# Two helices against a DUF2164 protein

Our target was a DUF2164 family protein from Paenibacillaceae: MNETQGMRDQLHDCFLDIRGVKPSEEQIIIVAEEIPSFIKGLAQQWGWFDTEVREKLYLWLESKYSK

Our starting design was a 94-residue minibinder: SLGLSKKERRFLEEIMEKERPLLERRRRVQEKKLKEMSPEEAEKLAKKFEERVLSNADRAFDHFRAYKGVKPEELSPEVREEFMRRVREFLPRQ

Let's begin with the site. The binder's first helix ran past target Thr51, Arg54 and Tyr58 toward Asp17. Its second helix reached from target Leu16 and Asp17, past Asp13 and Asp9, to Trp46 and a loop bearing Phe49 and Asp50. Both chains had a Phe49, so keep those two apart.

All the structures and binding effects here were computed, and none was measured in an experiment. Each trial made one or two replacements in the baseline, meaning the best design up to that point.

## Along the target's acidic and aromatic surface

In the first trial, the R26N variant was predicted to bind much like the baseline. Binder Arg26 had formed a salt bridge with target Asp17 and leaned on Tyr58, whereas asparagine lay against target Phe49. The binder had docked differently, so this told us little about asparagine in the original arrangement. Arg26 stayed.

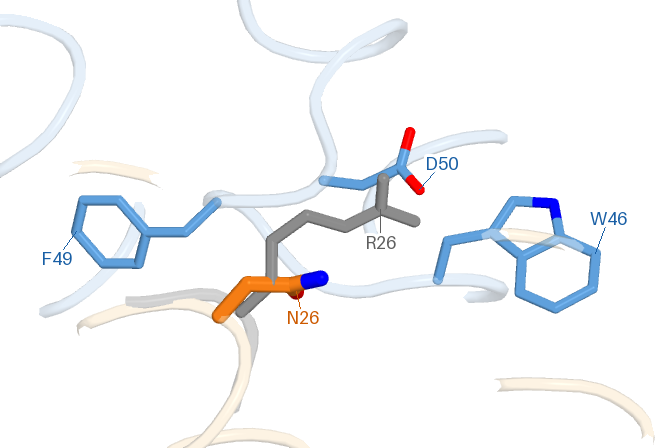
R26N near target Trp46, Phe49 and Asp50, with the old binder laid onto the new pose (old side chain gray, new orange, target residues blue). Each close-up shows one of several predicted models, with close polar atoms joined by dashes; some don't hold up in repeat predictions, and the text doesn't count them.

Next came K18E, which seemed to hurt predicted binding badly. Binder Lys18 had touched target Thr51 and paired with Glu52, but the variant could not be placed reliably. Repulsion between neighboring carboxylates is a reasonable guess at the cause.

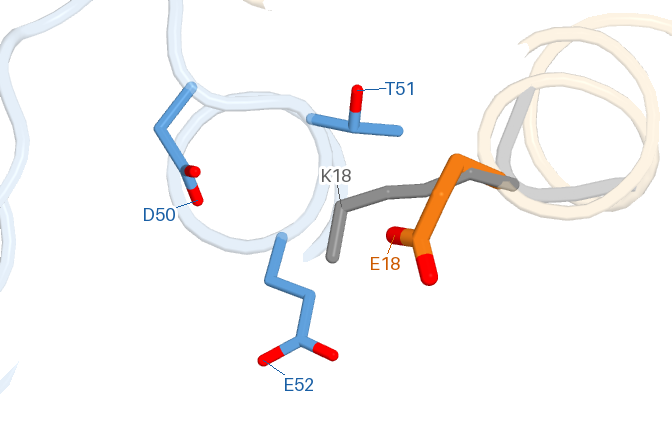
K18E laid onto the earlier design's pose, beside target Asp50, Thr51 and Glu52.

Y67K was modelled as affinity-enhancing and entered the baseline. Binder Tyr67 had rested on target Trp46, while lysine made a salt bridge with Asp50. A positive charge probably suited this acidic loop, and the gain came even though binder Asn56 lost its hydrogen bond to target Asp13.

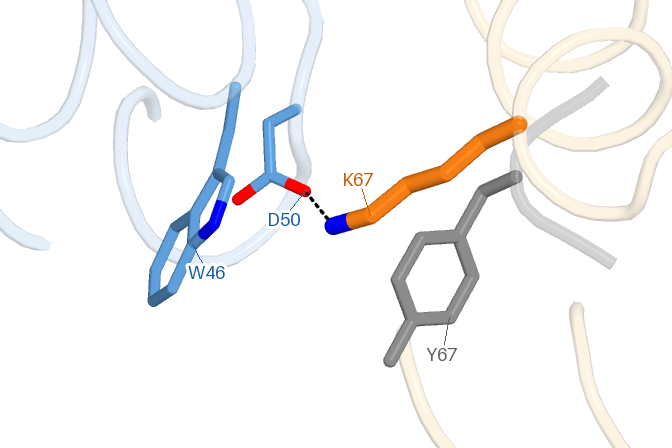
Y67K beside target Trp46 and Asp50.

With R59K, the binder was expected to hold the target about as tightly as the baseline, which stood. Lysine preserved arginine's salt bridge to target Asp9 and its contact with target Phe49, giving up Met1. Either positive side chain apparently served.

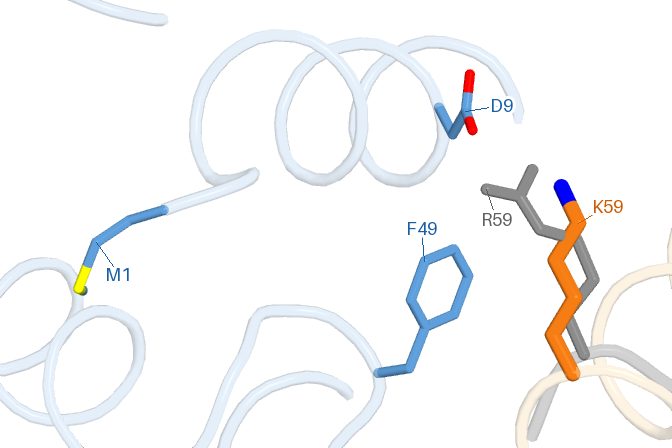
R59K with target Met1, Asp9 and Phe49.

K67H seemed not to matter for computed binding, and Lys67 stayed. Histidine exchanged the salt bridge to target Asp50 for contact with Trp46. Notice that the bridge was therefore dispensable. The contacts did not explain why histidine matched lysine when tyrosine had not.

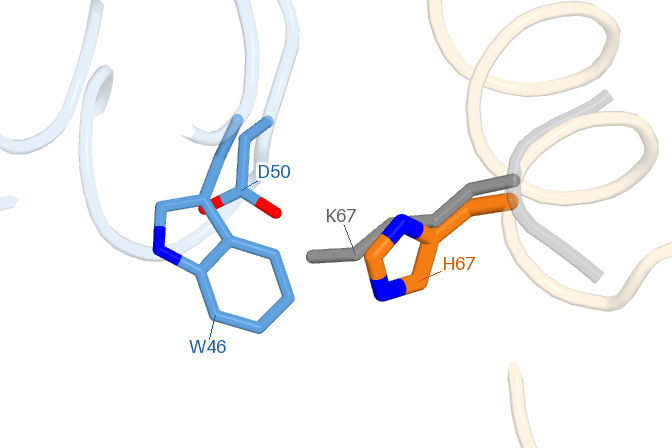
K67H next to target Trp46 and Asp50.

E19T was predicted to be strongly affinity-reducing. Binder Glu19 had lain against target Thr51, hydrogen-bonded to it and formed a salt bridge with Arg54. The shorter, neutral threonine only grazed Thr51. Binder Arg26 also ended up near target Arg54, so repulsion may have added to the cost.

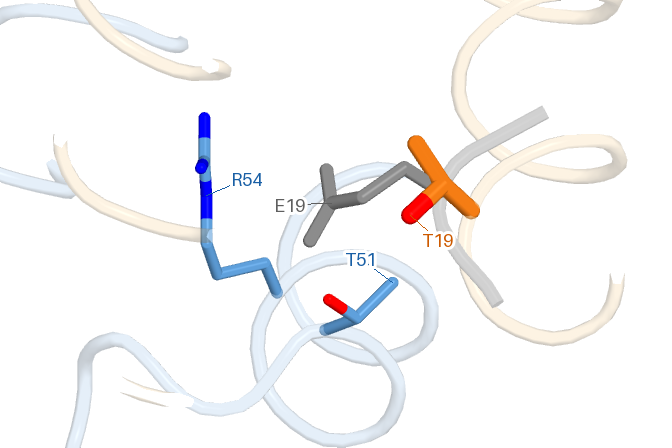
E19T facing target Thr51 and Arg54.

## Around the target's loops

The variant combining R59K and H63A bound more tightly in the model, and both replacements were carried forward. Binder Lys59 kept contact with target Phe49 but lacked arginine's links to Met1 and Asp9. Binder His63 had hydrogen-bonded to the backbone of target Trp46 and Asp50, which alanine hardly reached. Meanwhile, binder Gln30 gained a hydrogen bond to target Asp17, and binder Lys33 switched backbone partners.

Since R59K alone had been neutral, the alanine probably made the difference. Perhaps removing a ring let the helices settle more comfortably.

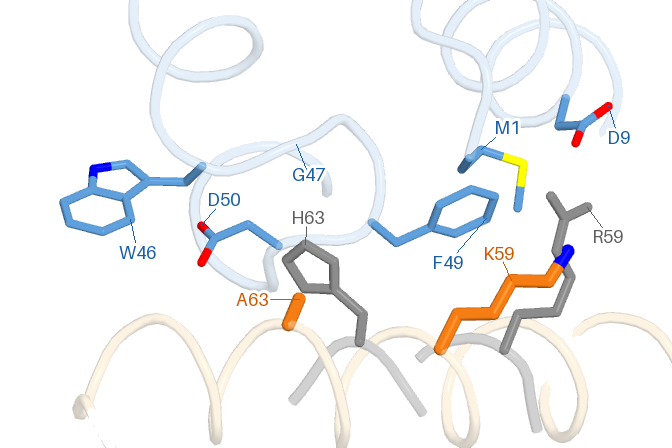
H63A and R59K among target Asp9, Trp46, Phe49 and Asp50.

K33R seemed to make little difference to predicted binding and was not kept. Binder Lys33 had hydrogen-bonded to the backbone of target Leu16 and Asp17, while arginine lay against Gly20. Those particular bonds looked replaceable.

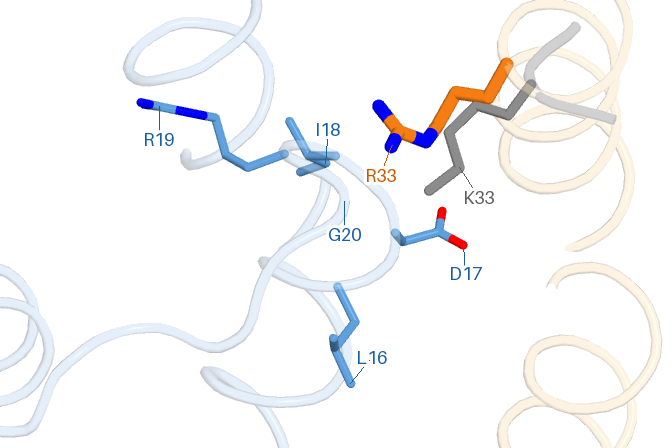
K33R along the target stretch from Leu16 to Gly20.

K59F with K67V was computed to be sharply affinity-reducing. In the baseline, binder Lys59 touched target Phe49, and binder Lys67 rested on target Trp46 while pairing with Asp50 and Glu52. The variant had no dependable pose. Removing two positive charges beside an acidic surface may have been the trouble, but we cannot divide the blame.

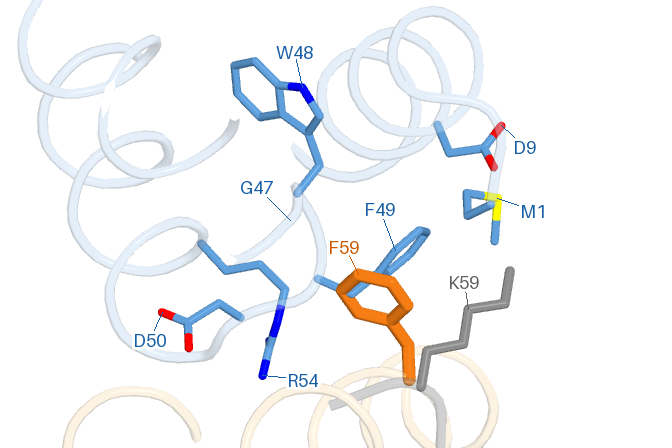
K59F laid onto the earlier design's pose, near target Asp9, Phe49, Asp50 and Arg54.

With K18A, the design was predicted to bind about as well as the baseline, which kept Lys18. Alanine gave up the salt bridge to target Glu52 and scarcely met Thr51. Recall K18E: its penalty probably came from adding a negative charge, since simply losing the lysine was tolerated.

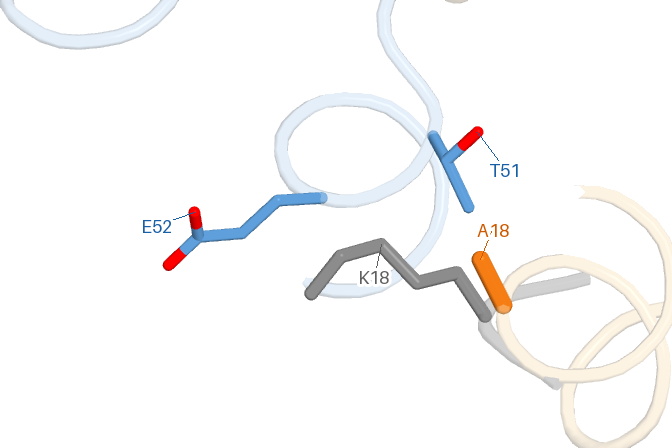
K18A beside target Thr51 and Glu52.

## The first helix across target Arg54 and Tyr58

R26Y together with K67Y seemed to hurt modelled binding. Binder Arg26 had formed salt bridges with target Asp13 and Asp17; tyrosine stayed against target Tyr58 and hydrogen-bonded to Arg54 instead. Binder Tyr67 found no lasting partner. Both positions had surrendered charge pairs, and either could have been responsible.

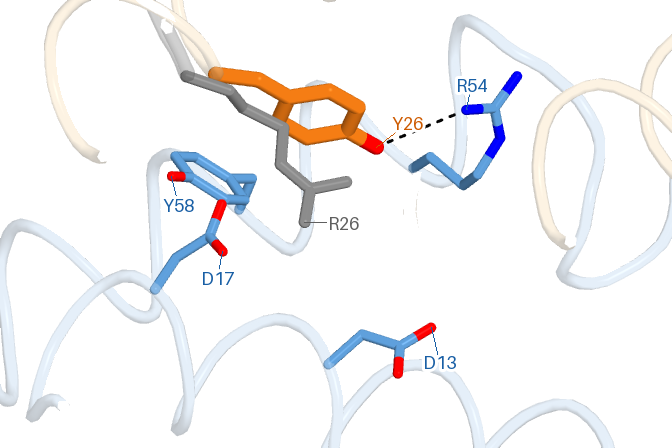
R26Y among target Asp13, Asp17, Arg54 and Tyr58.

E19F came out as affinity-reducing in the prediction. The ring still touched target Thr51 but could supply neither glutamate's hydrogen bond nor its salt bridge to Arg54. Binder Leu22 and Arg26 also came away from target Tyr58, suggesting that the bulk disturbed packing farther along the helix.

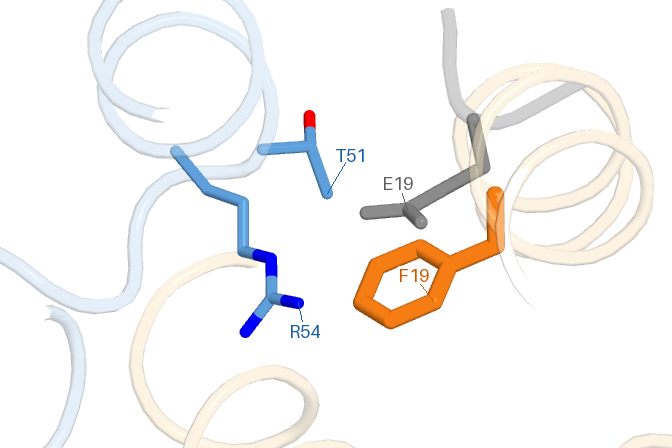
E19F with target Thr51 and Arg54.

The variant carrying L22F and K67Q was expected to bind more loosely. Binder Phe22 met the same target residues as leucine had: Arg54, Glu55 and Tyr58. Binder Gln67 lost lysine's salt bridges and only brushed target Trp46 and Asp50. The lost charge or a poorer fit of the ring could have mattered, as neither replacement was tried alone.

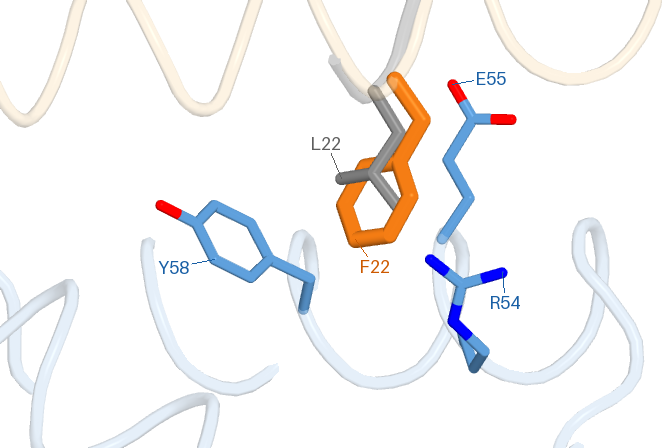
L22F against target Arg54, Glu55 and Tyr58.

V29F plus Q30R seemed not to matter for predicted binding. Binder Val29 had hardly reached the target, whereas phenylalanine met target Ile18, Glu62 and Ser66. Binder Arg30 turned glutamine's hydrogen bond with target Asp17 into a salt bridge. However, binder Arg26 lost its bridge to target Asp13, so gains and losses may have cancelled. The baseline stood.

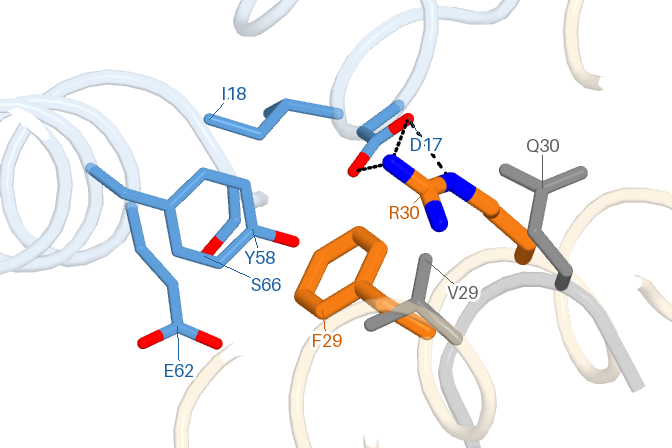
V29F and Q30R with target Asp17, Ile18, Tyr58, Glu62 and Ser66.

E19D was modelled as affinity-reducing. Aspartate retained the hydrogen bond to target Thr51 and the salt bridge to Arg54, but no longer nestled against Thr51. Binder Gln30 and Arg52 also lost hydrogen bonds. With one methylene fewer, reaching the same partners may have pulled the binder out of position.

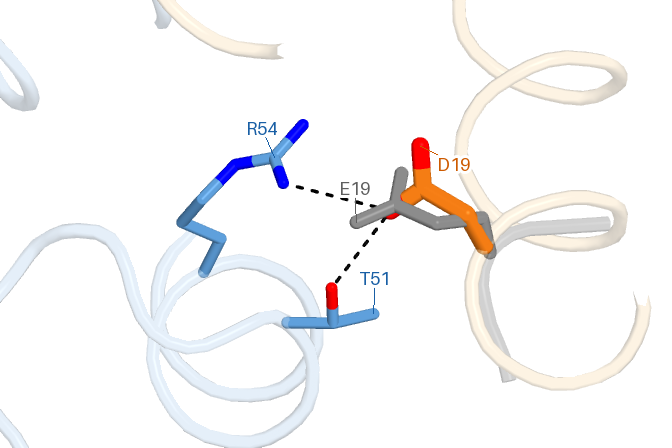
E19D beside target Thr51 and Arg54.

With E19A and R25H, predicted binding was about as tight as the baseline's, and neither was kept. Alanine lost glutamate's polar links to target Thr51 and Arg54. Binder Arg25 had touched target Tyr58 and Leu59 and paired with Glu62; histidine lay against Tyr58 and Glu62 and hydrogen-bonded to the latter.

So binder Glu19 was not indispensable. Histidine may have compensated, or a small side chain may have been easier to accommodate than an ill-fitting one.

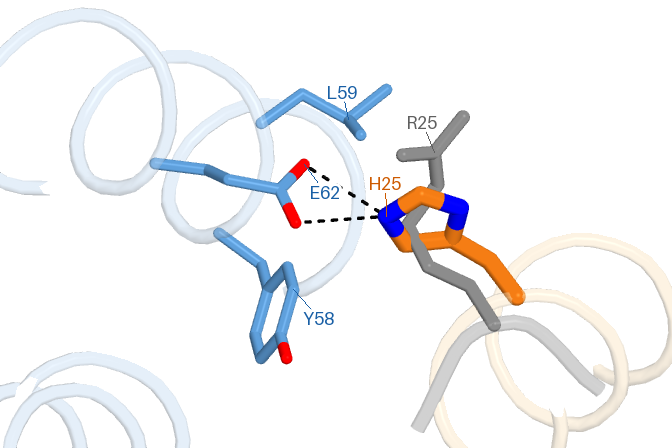
R25H near target Tyr58, Leu59 and Glu62.

## The patches at target Asp17 and Asp50

R26L seemed to hurt computed binding severely. Leucine touched target Asp17 and Tyr58 but could not replace arginine's salt bridges to Asp13 and Asp17. Covering a carboxylate without offering it a polar partner is generally costly, and that may have happened here.

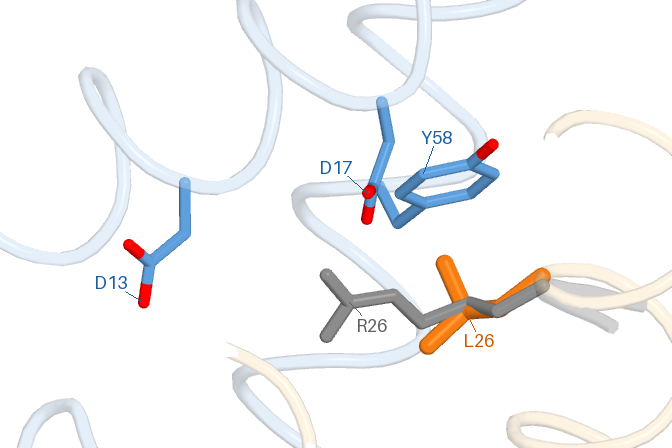
R26L with target Asp13, Asp17 and Tyr58.

E19L with K67R was predicted to be strongly affinity-reducing. Binder Arg67 reproduced lysine's contacts with target Trp46, Asp50 and Glu52. Binder Leu19 still touched target Thr51 but lost the hydrogen bond there and the bridge to Arg54. That made leucine the likelier cause, although the trial did not isolate it.

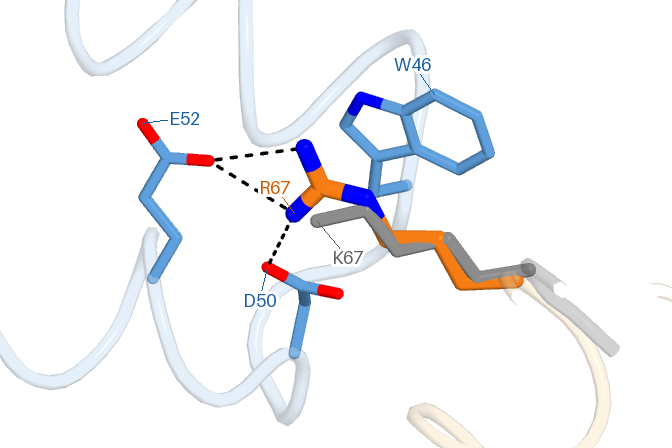
K67R beside target Trp46, Asp50 and Glu52.

With F49L, the binder was predicted to grip the target far more tightly, and this became the baseline. Binder Phe49 had touched target Asp17, while leucine reached both Leu16 and Asp17. Binder Val29 now settled against target Asp17 and Ile18, and binder Arg26 against target Asp13, though some hydrogen bonds to the target backbone disappeared. The smaller side chain may have let both helices fit more closely.

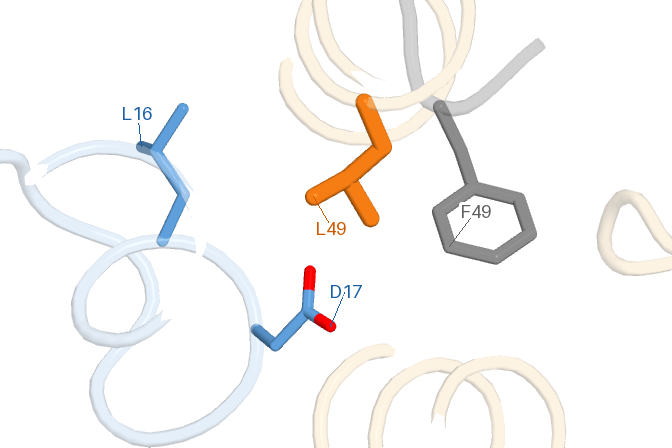
Binder replacement F49L against target Leu16 and Asp17.

## The interface as a whole

The best design of the series carried F49L, R59K, H63A and Y67K, and its predicted binding ranked far above that of the start, with a confidently modelled interface.

Here is its sequence: SLGLSKKERRFLEEIMEKERPLLERRRRVQEKKLKEMSPEEAEKLAKKLEERVLSNADKAFDAFRAKKGVKPEELSPEVREEFMRRVREFLPRQ

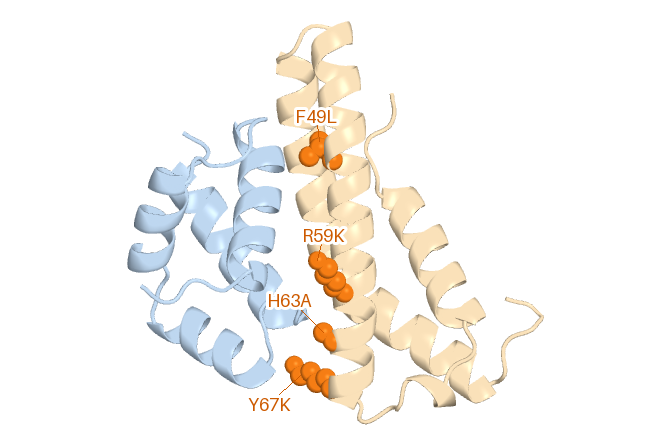
The final complex, with the target pale blue, the binder pale orange and the side chains that differ from the start as orange spheres.

So what did this target want? On the binder's first helix, the predictions favored Arg26 for target Asp13 and Asp17, and the full reach of Glu19 for target Thr51 and Arg54. Between them, binder Leu22 and Arg25 covered target Tyr58. Binder positions 29, 30 and 33 tolerated the alternatives tried.

On the second helix, the predictions favored less bulk: leucine at 49 against target Leu16 and, alongside binder Lys59, alanine at 63 against target Phe49. Lysine or arginine served at binder position 59 near target Asp9, and lysine or histidine at 67 near target Trp46 and Asp50.

As for what to avoid in the binder, the predictions argued against glutamate at 18, leucine at 26, and threonine, phenylalanine, aspartate and probably leucine at 19. They also disfavored making 59 and 67 hydrophobic together. Overall, they favored positive partners for the target's acidic residues and compact side chains where the surfaces met closely.